# Side-chain edits to a nanobody against S-adenosyl-L-methionine hydroxide adenosyltransferase

The site studied on this Planctomycetia enzyme posed a mixed chemical problem. Acidic side chains and exposed strand backbone lay beside a nonpolar patch of proline, methionine and leucine, so a binder had to pair polar groups while covering hydrophobic surface. All structures and binding outcomes were computed, and none was measured.

Target sequence: MANRIDGQVTAIDSFGNLITDITREMLAGVPTDETVGVYCDEHETRGIFNAYADQPPMTLIALIGAQDCLELAIVEDSAKIMLGVRVGTPVQVKW

Starting nanobody: EVQLVESGGGVVQPGGSLRLSCVASRIGYILPNMAWYRQTPGNQRDWLATIILSGRTYYADSVKGRFTVSRDNAKNTVYLQMNSLRPEDTALYYCRDLLRSYWGQGTLVTVSS

Predicted structure:
């Protein structure tokens, strides 16, 4: 079995964060450290955080947000604007 | 596959200066949100500075006033100007693509008398 989850961007919040349909339940048993890659278009981030991480400004991160779904965010900026993605854009988690 | 390549490291006396460069190996790859980090043996990589495509910059408190990150978009190159170097600045210096998690191989800076 490949270690892979496929989903997509389902919503963009008022901060420009990309909310996906990949749930906390779907991520059960998936590592959260840097062995896990989260991919959207040509962009990639390593690791999944439970909350906003203390990462440098303008860094792409993945986290599990308030709706218990995987989100993509840019620290101190808008992921929608920086990545230029829209609702329906595919997202993959690979480990 | 994109490779980031740092250069400009070397040995310098305390109080000296060095300028590091970071380029991408692939023709047509535009450096996006780029950061400089450094690492000493046995420690995690420390973030130093970030520059985005527009030229806006961000700095760690530990290097503000001594280090300047810049870019030349015509040359698709990011720089780190390091002034007033101290022995504790001795480290392996990396550039990183913050949107794709690419790292360079590092360039060594040694500050010693």
């Amino acid at each position: 079995m490949a270690n892979r989850i496929d989903g997509q961007v389902t919503a963009i919040d008022s901060f420009g964060n990309l909310i996906t349909d990949i749930t906390r339940e779907m991520l059960a048993g998936v590592p959260t450290d840097e062995t896990v890659g989260v991919y959207c278009d040509e962009h990639e981030t390593r690791g999944i955080f439970n909350a906003y991480a203390d990462q440098p400004p303008m860094t792409l991160i993945a986290l599990i947000g308030a709706q218990d779904c995987l989100e993509l965010a840019i620290v101190e900026d808008s992921a929608k604007i920086m990545l230029g993605v829209r609702v329906g854009t595919p997202v993959q988690v690979k480990w | 596959e994109v490779q980031l390549v740092e250069s400009g490291g070397g040995v310098v006396q305390p109080g000296g200066s060095l300028r590091l460069s970071c380029v991408a190996s692939r023709i047509g790859y535009i450096l996006p949100n780029m950061a400089w980090y450094r690492q000493t043996p046995g420690n995690q990589r420390d973030w130093l500075a970030t520059i985005i495509l527009s030229g806006r910059t961000y700095y760690a408190d530990s290097v503000k006033g001594r280090f300047t990150v810049s870019r030349d978009n015509a040359k698709n190159t990011v720089y780190l100007q390091m002034n007033s170097l101290r022995p504790e600045d001795t480290a392996l210096y990396y550039c990183r693509d913050l949107l794709r998690s690419y790292w360079g191989q590092g360039t060594l800076v040694t500050v010693s008398s």

Numbering is sequential along each chain and follows no antibody scheme. In the starting model, CDR3 formed backbone hydrogen bonds from Leu98 to target Leu60 and from Leu99 to target Glu44, while Arg100 made a salt bridge with target Glu42. Binder Asn33, Thr50, Ile52 and Tyr58 gathered around target Met58, and framework Trp47 rested on target Pro56 and Pro57.

All edits were to the nanobody. Each mutant was compared with its parent, the best design up to that point.

## 1. Positions 98 and 101

Leucine 98 to methionine with serine 101 to tryptophan gave a predicted improvement in binding. Ser101 had offered only a hydrogen bond to the target's Glu44 backbone. Trp101 bonded there through its own backbone and lay across target Glu34, Glu44, Thr45 and Arg46, whose carbon-rich portions plausibly suited a broad ring. Met98 exchanged target Met58 for Pro56. This mutant became the parent.

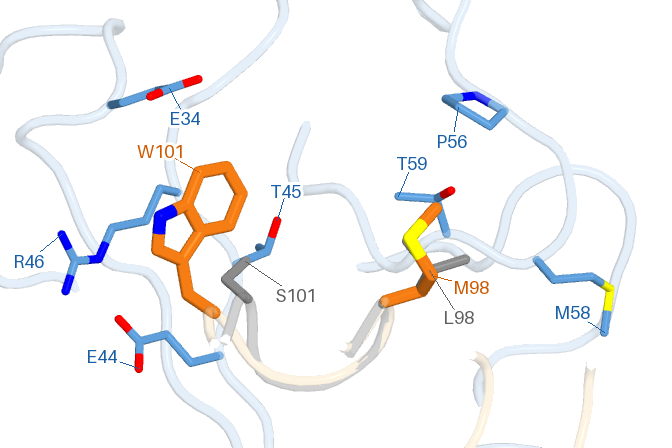
Leucine 98 to methionine and serine 101 to tryptophan, with old side chains gray, new ones orange, and target residues including Glu44, Arg46 and Thr59 blue. Dashes in these pictures mark polar contacts in a single prediction; the text counts only contacts that most of the models share.

## 2. Positions 32, 58 and 99

The mutant combining proline 32 to arginine, tyrosine 58 to histidine and leucine 99 to isoleucine was predicted to bind more strongly. In CDR1, Pro32 had lacked a steady contact, whereas Arg32 formed a salt bridge with target Glu42 and hydrogen bonds to His43 and the Met82 backbone. Ile99 kept target Leu83 and traded Met82 for His43 and Leu60, and His58 preserved the tyrosine's contacts. Binder Arg56 also paired with target Asp77. All three edits were carried forward.

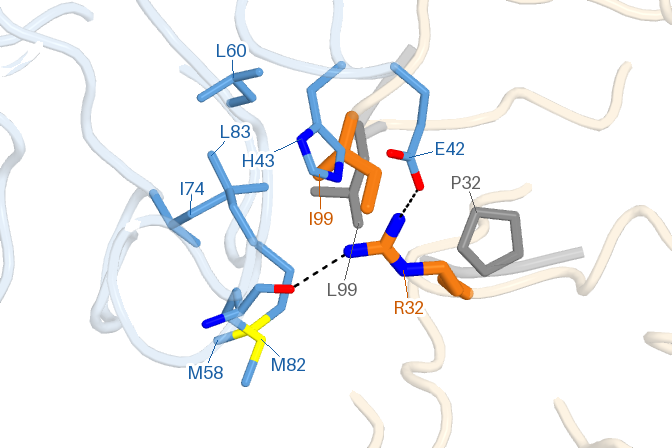
Leucine 99 to isoleucine and proline 32 to arginine, near target Glu42, His43, Leu60 and Leu83.

## 3. Positions 96, 98 and 100

Computed binding after arginine 96 to glutamine, methionine 98 to glycine and arginine 100 to lysine was greatly reduced. Gly98 retained the backbone bond to target Leu60 but lost the packing on Pro56 and Thr59, and may have loosened CDR3. Lys100 reproduced the arginine's contacts, and Arg96 had only grazed the target, making glycine the likeliest cause. The parent was retained.

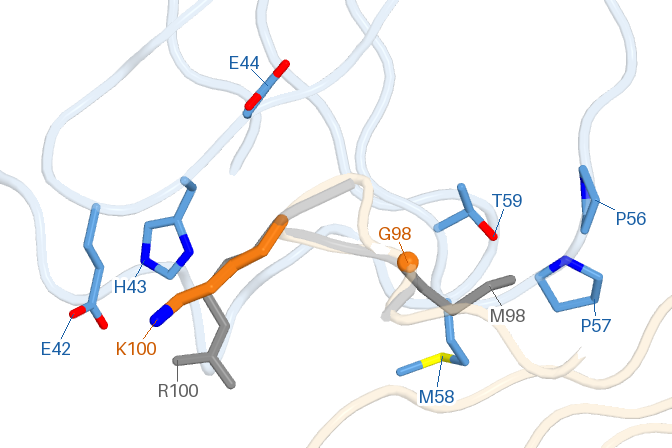
Arginine 100 to lysine and methionine 98 to glycine, near target Glu42, Pro56 and Thr59.

## 4. Positions 52, 56 and 101

Isoleucine 52 to methionine, arginine 56 to leucine and tryptophan 101 to lysine produced a large predicted impairment. The complex could not be modelled reliably, so its contacts were unknown. The edits removed both the charge that had paired with target Asp77 and the ring that had covered Glu44 through Arg46, and either loss could have mattered.

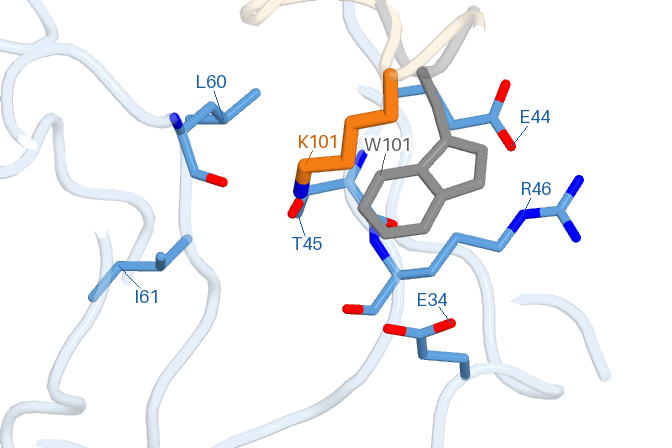
Tryptophan 101 to lysine, laid onto the parent's pose beside target Glu34, Glu44, Thr45 and Arg46.

## 5. Positions 50, 96 and 98

The mutant with threonine 50 to valine, arginine 96 to histidine and methionine 98 to leucine was expected to bind more tightly. In CDR2, Val50 met target Met58 as threonine had, but with a wholly nonpolar side chain that may suit methionine better. The restored Leu98 shifted from target Pro56 back to Met58, while His96 made no lasting contact. The gain came despite binder His58 leaving Met58 and Arg100 losing its salt bridge. This mutant became the parent.

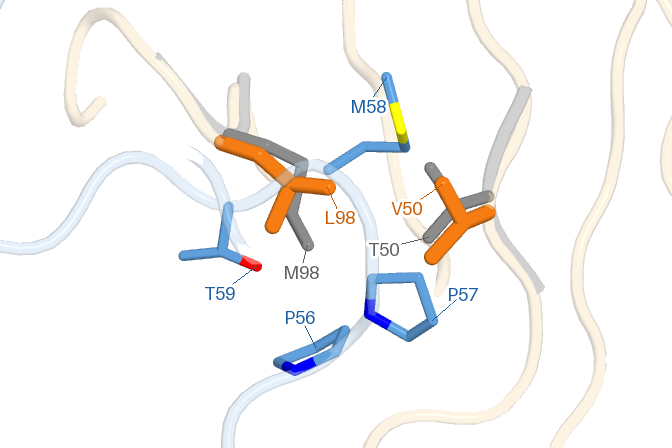
Methionine 98 to leucine and threonine 50 to valine, near target Pro56, Met58 and Thr59.

## 6. Positions 32, 96 and 101

Modelled binding after arginine 32 to glutamate, histidine 96 to arginine and tryptophan 101 to serine fell sharply. Glu32 placed a negative charge near target Glu42, where there had been a salt bridge, and Ser101 touched only Glu44. A new hydrogen bond from Arg96 to target Gln55 and the return of the Arg100 salt bridge evidently did not compensate.

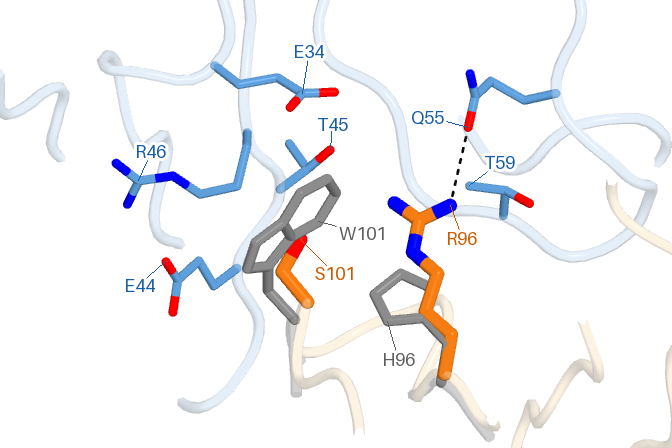
Tryptophan 101 to serine and histidine 96 to arginine, near target Glu44, Arg46 and Gln55.

## 7. Positions 52 and 99

Isoleucine 52 to leucine with isoleucine 99 to tyrosine led to a large predicted loss of binding. Leu52 still contacted target Met58. Tyr99 left target His43, reached Ile74 and Met58, and hydrogen-bonded to the Met58 backbone. Meanwhile, binder Arg32 and Asn33 lost their bonds to the target backbone and Leu98 left Met58, suggesting that the bulky ring displaced its neighbours.

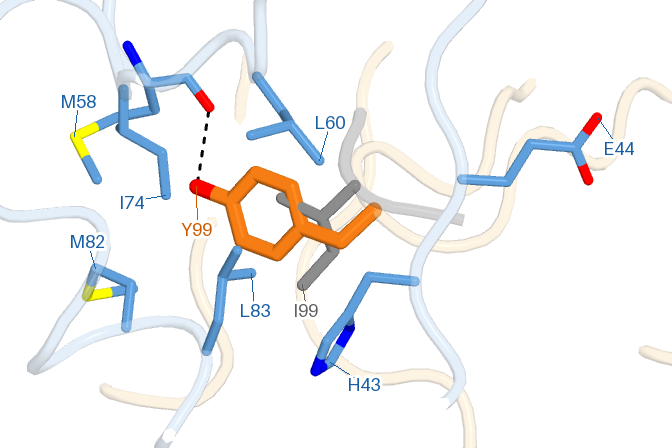
Isoleucine 99 to tyrosine, among target Met58, Leu60, Ile74 and Leu83.

## 8. Positions 32, 58 and 99

The mutant carrying arginine 32 to phenylalanine, histidine 58 to valine and isoleucine 99 to tyrosine was predicted to bind much less strongly. Phe32 replaced none of the arginine's polar contacts, while Val58 stayed on target Pro57. Tyr99 again bonded to the target's Met58 backbone as Asn33 let go, consistent with competition between them. The backbone bond from Leu98 to target Leu60 also disappeared.

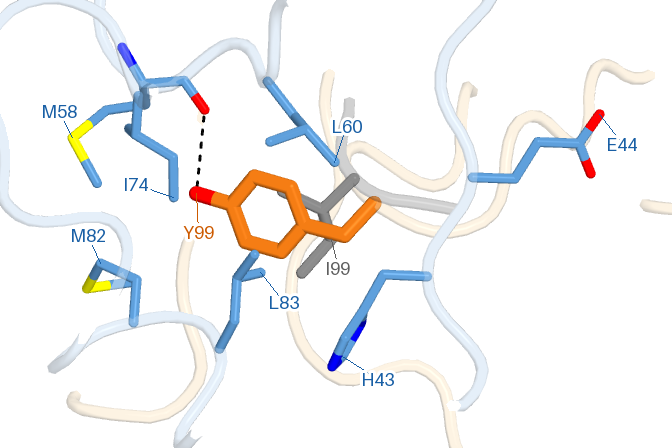
Isoleucine 99 to tyrosine, beside target Met58, Leu60, Met82 and Leu83.

## 9. Positions 58, 99 and 101

Predicted binding after histidine 58 to tyrosine, isoleucine 99 to leucine and tryptophan 101 to proline was much weaker. Tyr58 regained target Met58, but Leu99 lost His43 and Leu60, and Pro101 lost Glu34 and Thr45. Proline also lacks the backbone NH used in strand pairing. The thinner CDR3 packing probably outweighed the gain in CDR2.

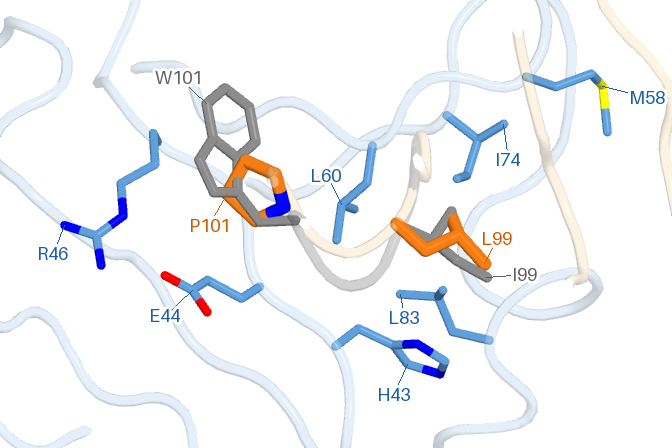
Isoleucine 99 to leucine and tryptophan 101 to proline, near target Glu44, Arg46 and Leu83.

## 10. Positions 33, 99 and 101

Asparagine 33 to phenylalanine, isoleucine 99 to leucine and tryptophan 101 to threonine caused a severe computed impairment. No dependable pose emerged. Phenylalanine could not supply asparagine's side-chain hydrogen bond to the target's Met58 backbone, and threonine offered far less surface than tryptophan, but their contributions could not be separated.

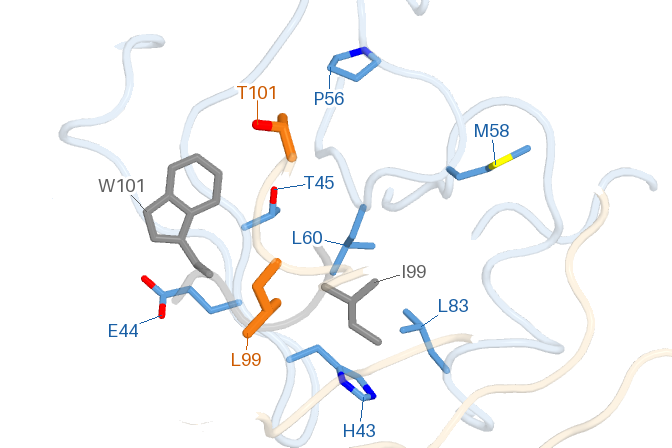
Isoleucine 99 to leucine and tryptophan 101 to threonine, near target His43, Glu44 and Leu60.

## 11. Positions 32, 33 and 98

The mutant with arginine 32 to lysine, asparagine 33 to isoleucine and leucine 98 to phenylalanine was expected to bind far more weakly. Its placement on the target was uncertain. Lysine preserved the charge, but isoleucine removed a hydrogen-bonding group, and phenylalanine may have crowded target Met58 and Thr59.

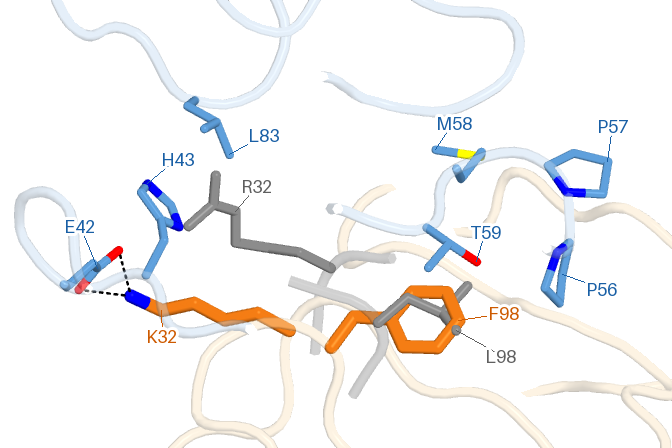
Leucine 98 to phenylalanine and arginine 32 to lysine, near target Glu42, Met58 and Thr59.

## 12. Positions 58, 99 and 101

Computed binding after histidine 58 to tyrosine, isoleucine 99 to leucine and tryptophan 101 to aspartate dropped steeply. Asp101 touched target Glu44 and Arg46 but brought like charge close to the glutamate. Leu99 kept only its backbone bond, and Tyr58 again reached target Met58. Mutant 9 had also fared poorly with an uncharged residue at 101, so repulsion was probably not the whole explanation.

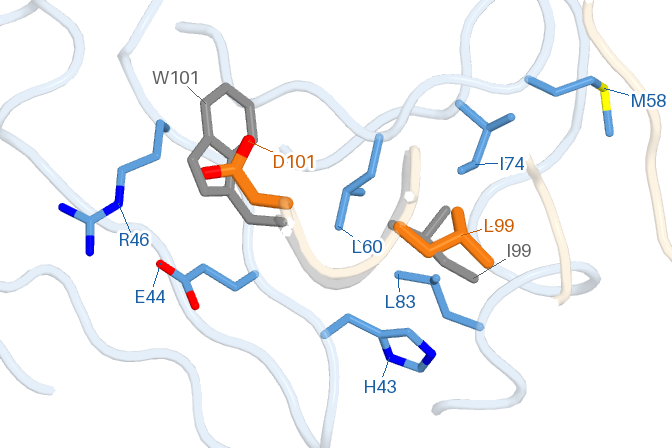
Isoleucine 99 to leucine and tryptophan 101 to aspartate, near target Glu44, Arg46 and Leu60.

## 13. Positions 32, 98 and 99

Arginine 32 to lysine, leucine 98 to phenylalanine and isoleucine 99 to valine gave a large predicted impairment. The model again found no credible pose. Lys32 and Phe98 recurred from mutant 11, this time with Asn33 intact, which cast suspicion on that pair, although the shorter Val99 may also have contributed.

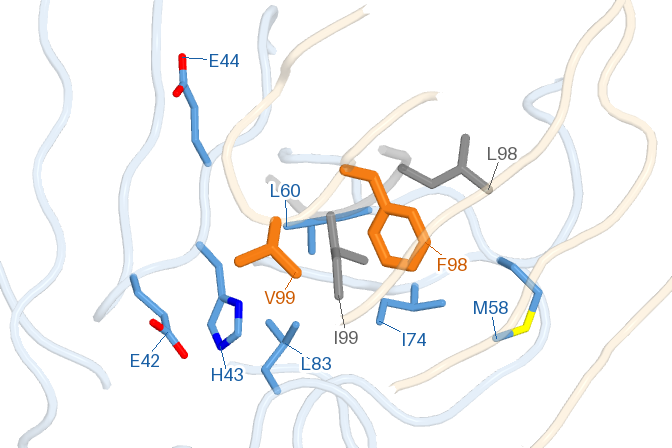
Isoleucine 99 to valine and leucine 98 to phenylalanine, near target His43, Met58 and Leu60.

## 14. Positions 50, 99 and 101

The mutant with valine 50 to threonine, isoleucine 99 to leucine and tryptophan 101 to serine was predicted to bind much less tightly. All three edits restored starting residues. Thr50 remained on target Met58, but Leu99 packed only against Leu83 and Ser101 only against Glu44. Serine's hydrogen bond to the Glu44 backbone apparently could not replace the lost packing.

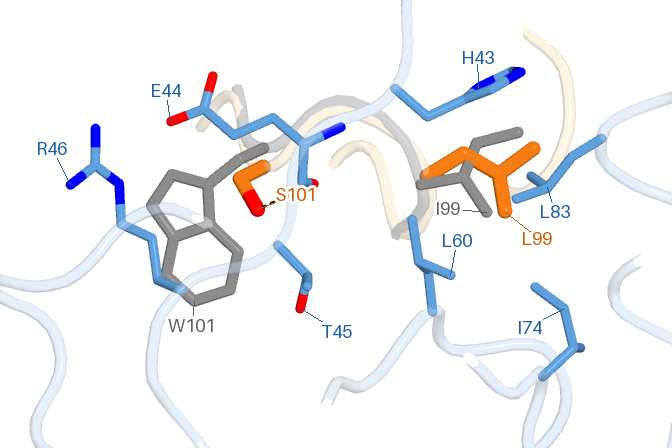
Isoleucine 99 to leucine and tryptophan 101 to serine, near target Glu44, Thr45 and Leu83.

## 15. Positions 50, 99 and 100

Modelled binding after valine 50 to threonine, isoleucine 99 to valine and arginine 100 to tyrosine was greatly weakened. Without a trustworthy pose, contacts could not explain the result. Valine may have underfilled the space by target Leu60 and Leu83, and tyrosine removed a positive charge near Glu42.

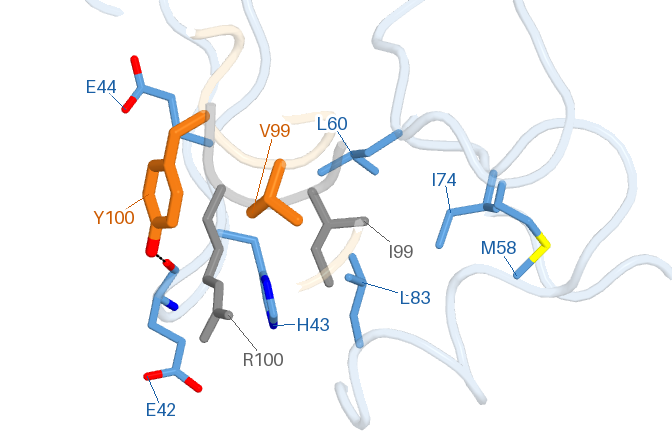
Isoleucine 99 to valine and arginine 100 to tyrosine, near target Glu42, His43 and Leu60.

## 16. Positions 32, 98 and 100

Arginine 32 to glutamate, leucine 98 to alanine and arginine 100 to phenylalanine resulted in a major predicted loss. Glu32 had no stable partner, and Ala98 kept target Thr59 and the Leu60 backbone bond but lost Met58. Phe100 packed on target Glu42 and His43 as arginine had. Neither position facing Glu42 now carried a positive charge, which probably contributed.

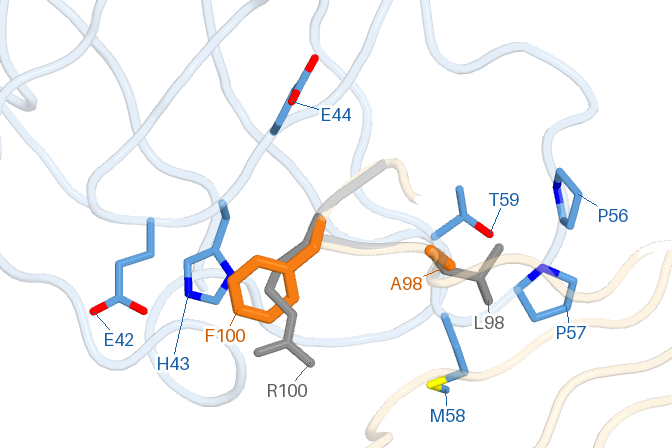
Leucine 98 to alanine and arginine 100 to phenylalanine, near target Glu42, His43, Met58 and Thr59.

## 17. Positions 58, 98 and 100

The mutant combining histidine 58 to phenylalanine, leucine 98 to tryptophan and arginine 100 to tyrosine was expected to bind far less strongly. Its pose was unresolved, as with both Phe98 mutants. A large ring may not fit against target Met58 and Thr59, although Tyr100 had also appeared in an unresolved mutant. The parent was retained.

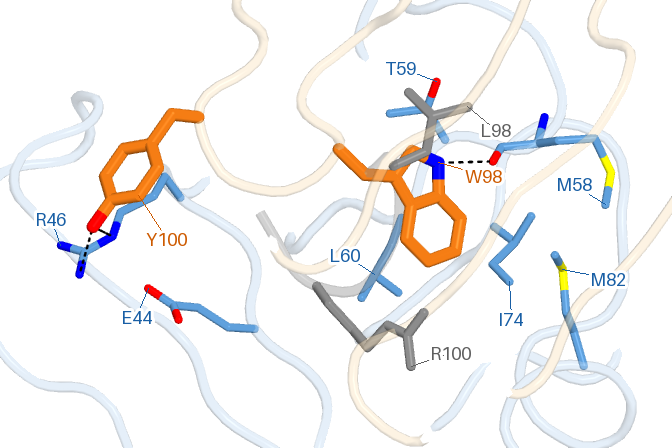
Leucine 98 to tryptophan and arginine 100 to tyrosine, near target Glu44, Met58, Thr59 and Leu60.

## The resulting design

Mutant 5 was the best overall, with a confidently modelled interface and far better predicted binding than the starting nanobody. Its new residues were Arg32, Val50, His58, His96, Ile99 and Trp101.

Final sequence: EVQLVESGGGVVQPGGSLRLSCVASRIGYILRNMAWYRQTPGNQRDWLAVIILSGRTHYADSVKGRFTVSRDNAKNTVYLQMNSLRPEDTALYYCHDLIRWYWGQGTLVTVSS

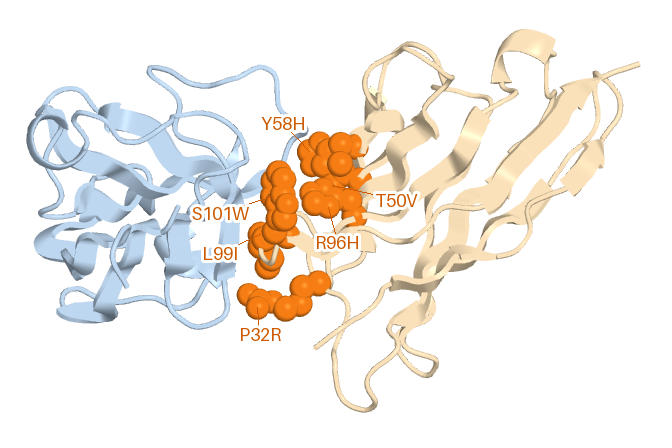
The final complex, with the target pale blue, the binder pale orange and side chains that differ from the start as orange spheres.

## What the predictions favored

No edit was tested alone, so these preferences are inferences from combinations. Binder positions 98 to 101 formed the core of the interface, with backbone bonds to target Leu60 and Glu44. The predictions favored a medium-sized nonpolar side chain, leucine or methionine, at 98, isoleucine at 99 against target His43, Leu60 and Leu83, and tryptophan at 101 across Glu34 and Glu44 through Arg46.

The target's acidic residues were best matched by arginine at binder positions 32 and 100, near Glu42, and at 56, opposite Asp77. Around target Met58, the preferred arrangement was a backbone-bonding Asn33 with aliphatic Val50 and Ile52, while binder Trp47 and His58 covered the neighbouring prolines.

The predictions argued against acidic residues at 32 or 101, smaller replacements for Trp101, very small side chains at 98, and aromatic rings at 98 through 100. Extra contacts appeared to be of little value when they came at the cost of existing hydrogen bonds to the target backbone.